Mutating an antibody Fv against an Mrr-like N-terminal domain

An arginine on a helix was the landmark of this site, contacted by loops from both chains of the starting antibody. It belonged to the target, a bacterial restriction system protein containing an Mrr-like N-terminal domain. All structures and binding outcomes here were estimated by computation, and none was measured.

Target sequence: MNRNDLPNILYDTLDQLGGKADIVSVCKYIWEHYQTQLEHSENLFYTWQYDIRWAATELRKLGKMESAKVSSRGIWKINNRS

Starting Fv: VH: QVQLQESGPGLVKPSETLSLTCTVSGFSVSSYNLHWVRQAPGKGLEWLGVISFDGAPYYNTPFTSRLTISVDTSKNQFSLKLSSVTAADTAVYYCARSQAFSGFHWGQGTLVTVSS VL: EIVLTQSPDFQSVTPKEKVTITCRASQSFDDSLHWYQQKPDQSPKLLIKHDTILESGIPSRFSGSGSGTDFTLTINSLEAEDAATYYCQQMFSLPLTFGQGTKLEIK

Co-folded model of the target and the binder:
Amino acid sequence: MNRNDLPNILYDTLDQLGGKADIVSVCKYIWEHYQTQLEHSENLFYTWQYDIRWAATELRKLGKMESAKVSSRGIWKINNRS
Amino acid sequence: QVQLQESGPGLVKPSETLSLTCTVSGFSVSSYNLHWVRQAPGKGLEWLGVISFDGAPYYNTPFTSRLTISVDTSKNQFSLKLSSVTAADTAVYYCARSQAFSGFHWGQGTLVTVSS
Amino acid sequence: EIVLTQSPDFQSVTPKEKVTITCRASQSFDDSLHWYQQKPDQSPKLLIKHDTILESGIPSRFSGSGSGTDFTLTINSLEAEDAATYYCQQMFSLPLTFGQGTKLEIK
Repeated sequence: MNRNDLPNILYDTLDQLGGKADIVSVCKYIWEHYQTQLEHSENLFYTWQYDIRWAATELRKLGKMESAKVSSRGIWKINNRS
Repeated sequence: QVQLQESGPGLVKPSETLSLTCTVSGFSVSSYNLHWVRQAPGKGLEWLGVISFDGAPYYNTPFTSRLTISVDTSKNQFSLKLSSVTAADTAVYYCARSQAFSGFHWGQGTLVTVSS
Repeated sequence: EIVLTQSPDFQSVTPKEKVTITCRASQSFDDSLHWYQQKPDQSPKLLIKHDTILESGIPSRFSGSGSGTDFTLTINSLEAEDAATYYCQQMFSLPLTFGQGTKLEIK
């Protein structure tokens, strides 16, 4: 697992959590389901909680995630596909 | 109620190791990211490092060779060790917690003076 | 490393005036800028989280705005108890960093 895997993991996590979730719930889900892959990552093991925000920014640039201005504060939400 | 309290010697001799403990109540140290921050007299805030709830430490670049942050879950405490101190390490030391990248909840602070 | 530059470093202000403090980041980010108030001889206290969200128990005269690289803390009607040093903090990437601080004093 590397940093470039995180945008897809984040999208899938939000989808599994019902399309929206608070940031803490996202981090807990990712640890619970990707712990082994994170433990065997190089730098990502130490930085992944912060790199997920980079991943959210990437999803927002791609239109796959709502911007911070549209979503409820502290809630991350994916956009429906069209 | 969430509380964090720093404890340890207020005076440390140069070249020795500064050792502090943060005792917490109202939450478990195993569920949060745990930080140390310091503030030299009359100066700004300087982030020293974190130990993640997953056990991963990360130290700010100037401190990578001297700093250790560790957790004692049985005592609900976490600690700082800073080796080879000089007068430049004189500061108020704060422990703090966060959830992921949510803002800090801070301890009370403890002054540590490095002097002969 | 993300550098946060606050402006001004110091401001002497009259009660009931509007005060604006800015924080400029060397890199763009969202949801990761926090503001703290530190009164003399006290620990910092969280005021604003995630750019704009007022922390529970903080008076509504405090507000946060901005995004990307430019962030603002506003005190709409300054009170004497607001004399303090204010810090912005980014939690977007490690190492975590603070602005240099803005000291407000009452005239």

Numbering runs sequentially along each chain, not by an antibody scheme. Binder residues are marked VH or VL, and unmarked ones, such as that arginine, Arg53, are the target's. Each round compared one mutation with the baseline, the best design up to that point.

1. VL M91D replaced a CDR-L3 methionine that made a backbone hydrogen bond to Arg53. The predicted binding outlook was positive, and the mutation entered the baseline. VL Asp91 formed a salt bridge with Arg53, while VH Ala100 gained contact with Cys27 and VL Asp30 with Ala68. Placing a negative charge beside the arginine probably helped.

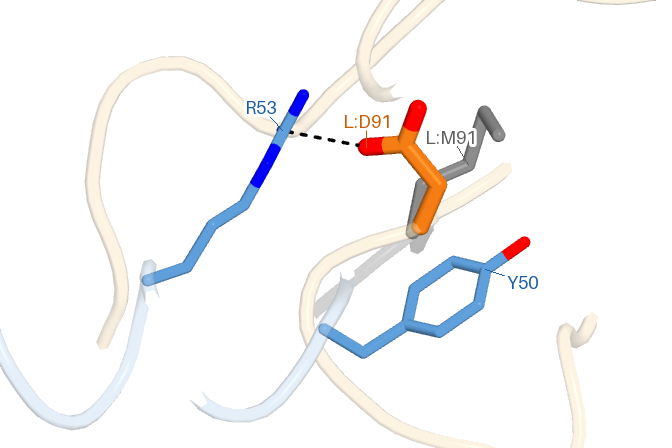
VL M91D beside Tyr50 and Arg53, with the old side chain gray, the new one orange and target residues blue. Throughout, dashed lines are the polar contacts of just the one model drawn; the text follows the consensus of the predictions, so the two can differ.

2. VH A56V enlarged a CDR-H2 alanine that rested against Phe45 and Tyr46. The target was expected to be bound far worse than by the baseline. The variant could not be placed reliably on the target. A branched side chain may have been too bulky so near these rings.

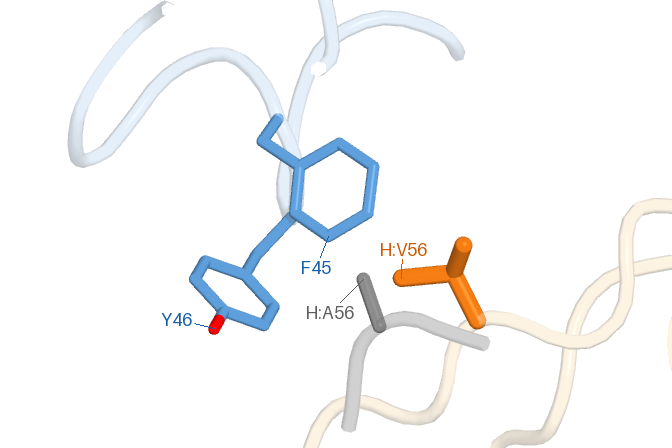
VH A56V with the target's Phe45 and Tyr46.

3. VL T52S removed a methyl group from a CDR-L2 threonine that lay against Arg73 and hydrogen-bonded to it. Predicted affinity was roughly maintained, and the baseline kept threonine. The serine made no consistent target contact, suggesting that the old interactions contributed little.

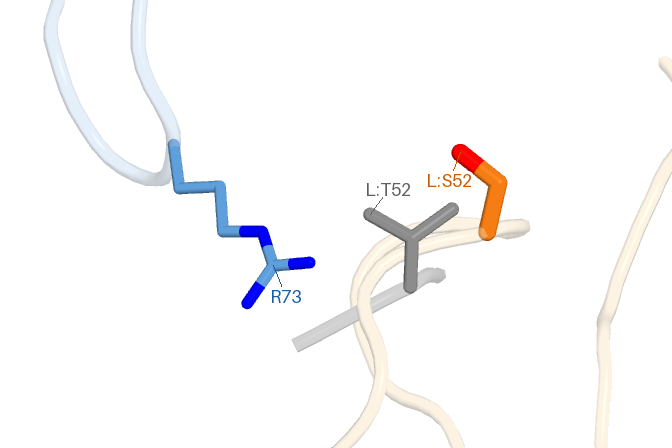
VL T52S with the target's Arg73.

4. VL F92D put an acid in place of a CDR-L3 ring packed against Arg53 and Trp54. Binding was predicted to be severely compromised. No dependable model of the complex emerged. Despite the nearby arginine, a charge apparently could not substitute for a broad nonpolar surface here.

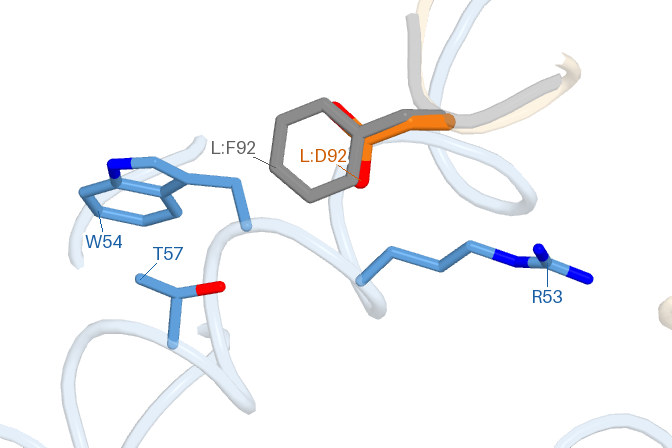
VL F92D, laid onto the earlier design's pose, with the target's Arg53, Trp54 and Thr57.

5. VL F92V exchanged the same ring, on Arg53 and Trp54, for a smaller hydrophobic group. The computed outlook was negative, though less so than with aspartate. Valine still touched Arg53 but no longer Trp54, and VL Asp31 gained a hydrogen bond to Trp76. Both size and nonpolar character seemed to matter, and phenylalanine stayed.

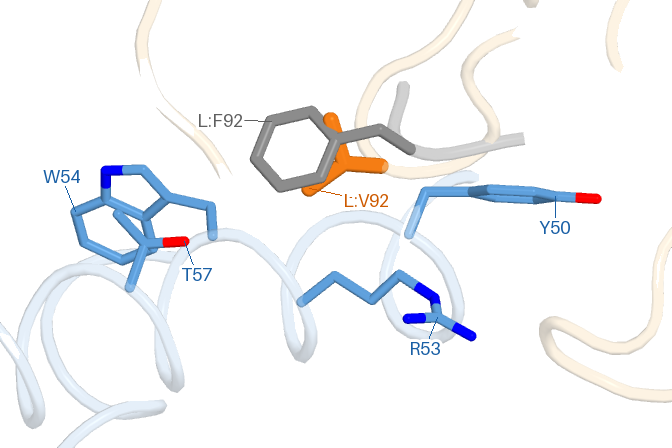
VL F92V among the target's Tyr50, Arg53, Trp54 and Thr57.

6. VL L94D introduced a charge where a CDR-L3 leucine sat against Thr47 and Tyr50. The variant was expected to bind far less well than the baseline. Its placement on the target was uncertain. Stripping water from a carboxylate is costly, and this patch probably offered nothing in return.

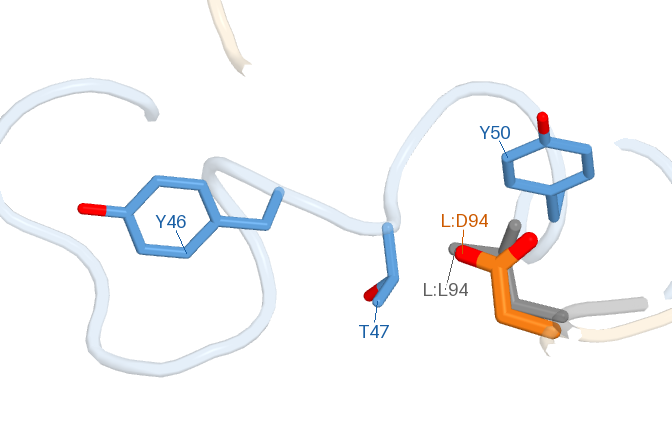
VL L94D near the target's Tyr46, Thr47 and Tyr50.

7. VL D91E lengthened the acid that formed a salt bridge with Arg53. Modelled affinity stayed about level, so aspartate was retained. Glutamate only grazed Tyr50 and Arg53, VH Ala100 traded Cys27 for Ile23, and VL Asp30 left Ala68. Negative charge near the arginine may therefore have mattered more than a precise salt bridge.

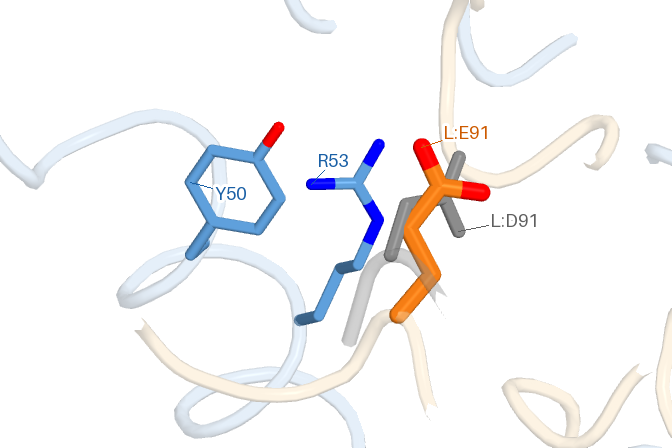
VL D91E beside the target's Tyr50 and Arg53.

8. VL D31A truncated a CDR-L1 aspartate that had a salt bridge with Arg60 and a backbone hydrogen bond to Arg53. Binding was predicted to suffer, and the baseline stood. The new contacts could not be assigned with confidence, but losing the charge partner of Arg60 was a plausible cause.

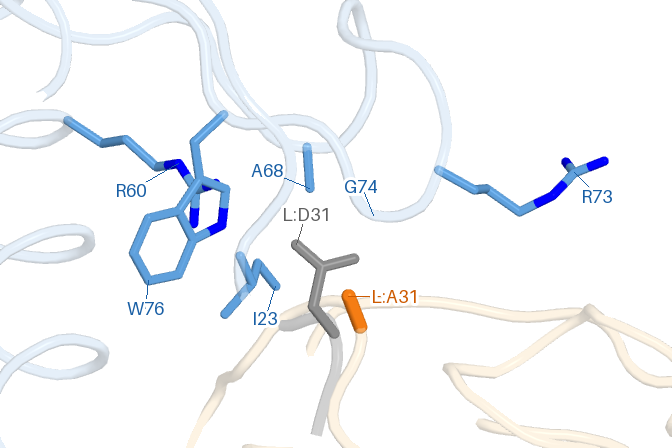
VL D31A with the target's Ile23, Arg60, Ala68, Arg73, Gly74 and Trp76.

9. VH Y58E swapped a CDR-H2 tyrosine lying on Thr47 for a flexible acid. The predicted outlook was strongly negative, and tyrosine remained. No reliable bound arrangement was found. The ring probably provided packing that glutamate could not reproduce.

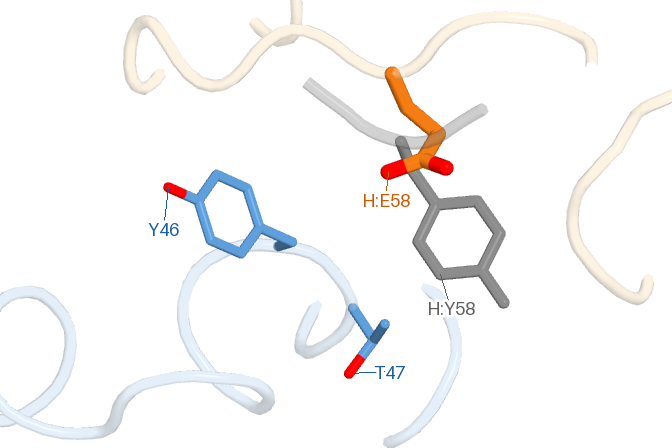
VH Y58E near the target's Tyr46 and Thr47.

10. VH F101G removed the side chain of a CDR-H3 residue that contacted Ile23, Cys27, Gln49 and Arg53, with a backbone hydrogen bond to the last. The target was expected to be bound better than by the baseline, and the mutation was carried forward with VL M91D. Glycine scarcely reached Ile23 and Arg53, so the contacts did not explain the gain. Relief of crowding or of loop strain was one possibility.

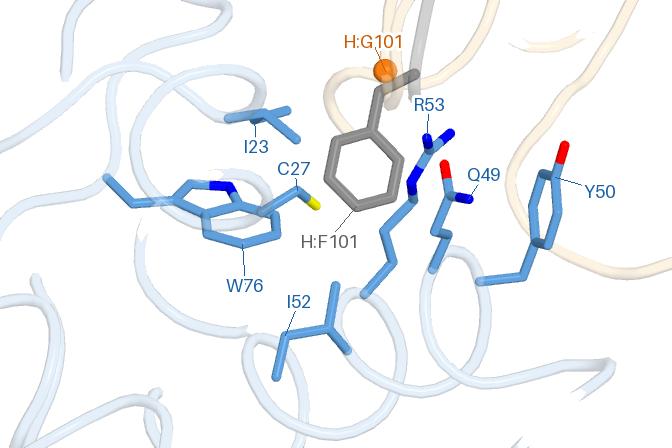
VH F101G with the target's Ile23, Cys27, Gln49, Tyr50, Ile52, Arg53 and Trp76.

11. VL L94H placed a polar ring where leucine met Thr47 and Tyr50. Relative to the new baseline, computed affinity fell sharply. The model gave no trustworthy binding geometry. As with aspartate, polarity seemed poorly suited to this position.

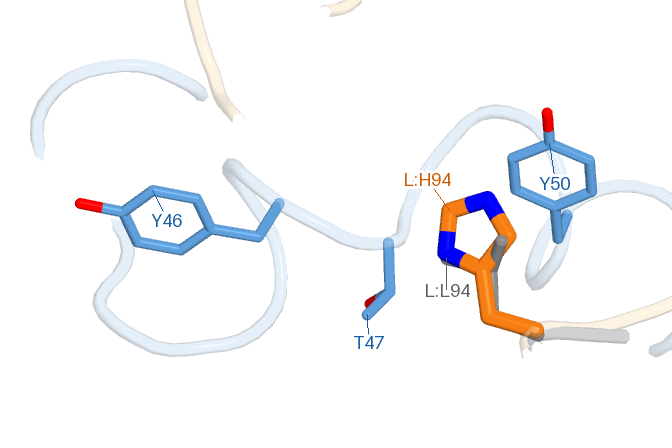
VL L94H, laid onto the earlier design's pose, with the target's Tyr46, Thr47 and Tyr50.

12. VH Q99I substituted isoleucine for a CDR-H3 glutamine that leaned on Val24. Binding was predicted to weaken, and glutamine was kept. Isoleucine touched Val24 too, leaving no explanation in the contacts. Its branching close to the backbone may have suited the loop less well.

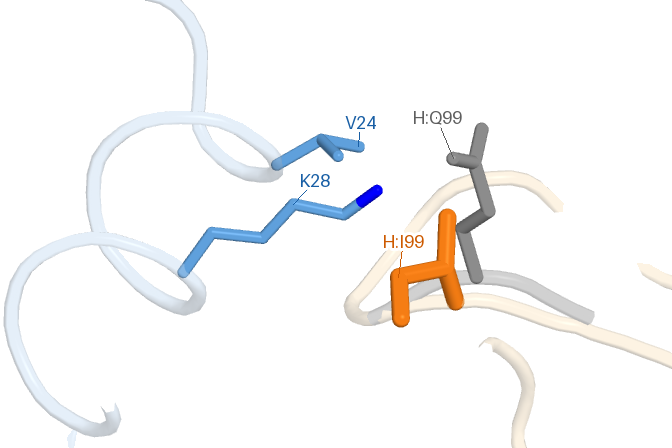
VH Q99I near the target's Val24 and Lys28.

13. VH D54T neutralized a CDR-H2 aspartate that lay against Trp31 and Phe45 and hydrogen-bonded to Trp48. The computed outlook was positive, and the mutation joined the baseline. Threonine kept the packing but lost the hydrogen bond. An uncharged, partly nonpolar side chain probably suited these aromatic neighbours enough to outweigh that loss.

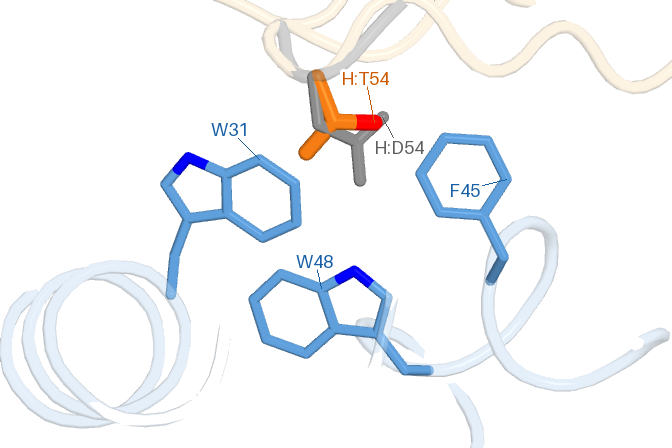
VH D54T among the target's Trp31, Phe45 and Trp48.

14. VL S32A took the hydroxyl from a CDR-L1 serine that hydrogen-bonded to Arg53. The variant was expected to bind about as well as the baseline and was not adopted. Alanine only brushed Arg53, so that bond appeared dispensable.

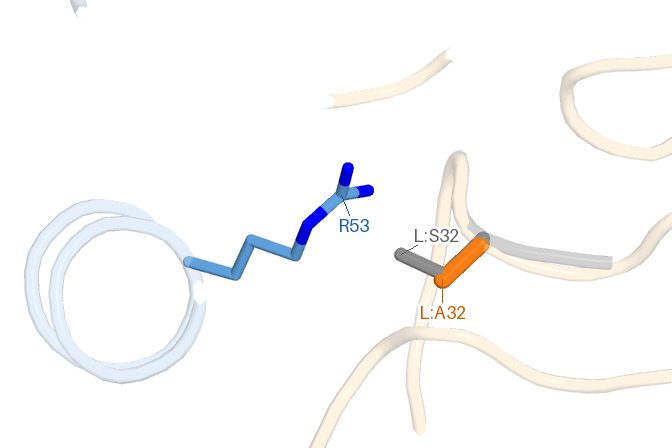
VL S32A beside the target's Arg53.

15. VH N33D converted a CDR-H1 amide, hydrogen-bonded to Gln49, into an acid. Predicted affinity was essentially unchanged, and asparagine stayed. Aspartate preserved the bond, which may explain the tolerance. Elsewhere, VH Ala100 gained packing against Ile23 and Val24 and a backbone hydrogen bond to Arg53, while VL His50 lost contact with Arg73.

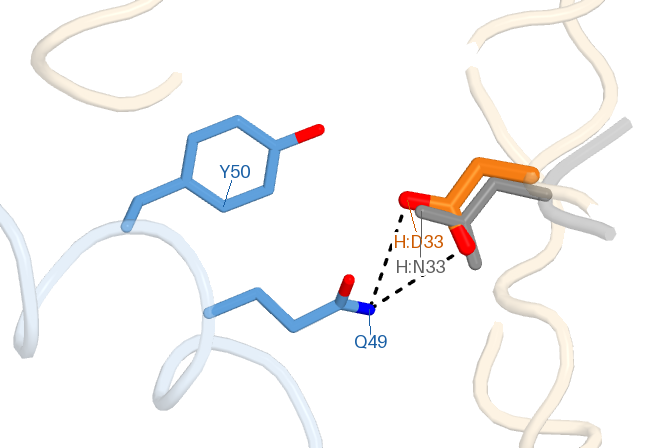
VH N33D with the target's Gln49 and Tyr50.

16. VL L94F enlarged the leucine on Thr47 and Tyr50 while keeping it nonpolar. Binding was predicted to be impaired, though less severely than with the polar replacements, and leucine remained. Phenylalanine kept both contacts, but VL His50 came away from Arg73. The rigid ring may have fitted less comfortably and shifted the interface.

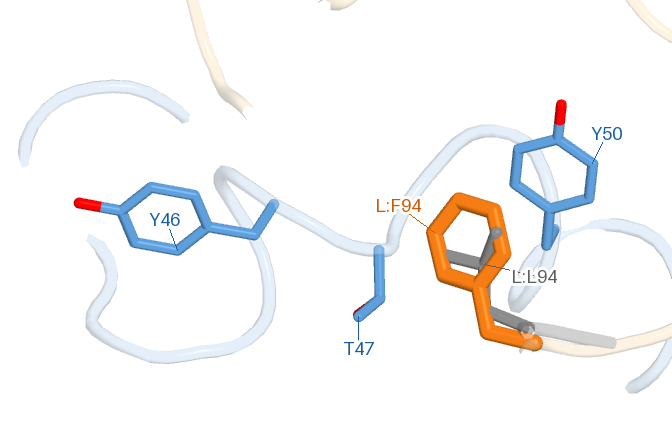
VL L94F near the target's Tyr46, Thr47 and Tyr50.

17. VL D30L put leucine in place of a CDR-L1 aspartate that touched Ala68. The modelled outlook was strongly negative, and the baseline was unchanged. Leucine hardly met Ala68, VL Asp31 lost its hydrogen bond to the Gly74 backbone, and VL His50 and VL Asp51 lost their packing against Arg73. The acid may have helped align these loops with a positively charged part of the target.

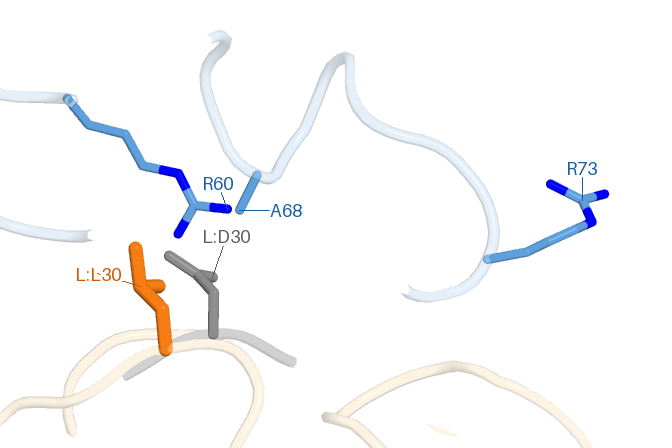
VL D30L with the target's Arg60, Ala68 and Arg73.

The best design of the series combined VL M91D, VH F101G and VH D54T. Its predicted binding ranked far above that of the start, and its interface was modelled with moderate confidence.

Final Fv: VH: QVQLQESGPGLVKPSETLSLTCTVSGFSVSSYNLHWVRQAPGKGLEWLGVISFTGAPYYNTPFTSRLTISVDTSKNQFSLKLSSVTAADTAVYYCARSQAGSGFHWGQGTLVTVSS VL: EIVLTQSPDFQSVTPKEKVTITCRASQSFDDSLHWYQQKPDQSPKLLIKHDTILESGIPSRFSGSGSGTDFTLTINSLEAEDAATYYCQQDFSLPLTFGQGTKLEIK

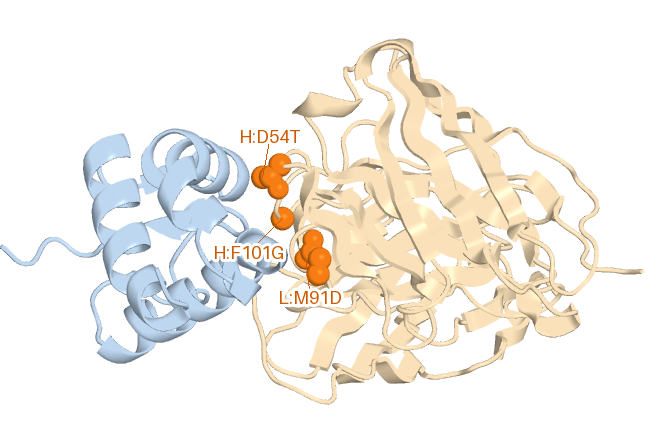
The whole final complex, with the target pale blue, the binder pale orange and side chains that differ from the start as orange spheres.

Overall, the predictions favored acids facing the target's basic region: aspartate or glutamate at VL 91 near Arg53, VL Asp31 paired with Arg60, and the adjacent VL Asp30 by Ala68. They also favored well-fitted packing, with VL Phe92 on Arg53, VH Tyr58 on Thr47, and the medium-sized aliphatic VL Leu94 on Thr47 and Tyr50. Compact, uncharged residues suited the aromatic patch, with VH Thr54 by Trp31 and Phe45 and VH Ala56 by Phe45 and Tyr46. In CDR-H3, glycine was preferred to phenylalanine at VH 101, and glutamine to isoleucine at VH 99.

The predictions argued against acids at VL 92, VL 94 or VH 58, rings at VL 94, added bulk at VH 56, and loss of the acids at VL 30 and VL 31. Hydrogen bonds from VL Ser32 and VL Thr52 appeared optional, so matching local charge and shape seemed to matter more than preserving every contact.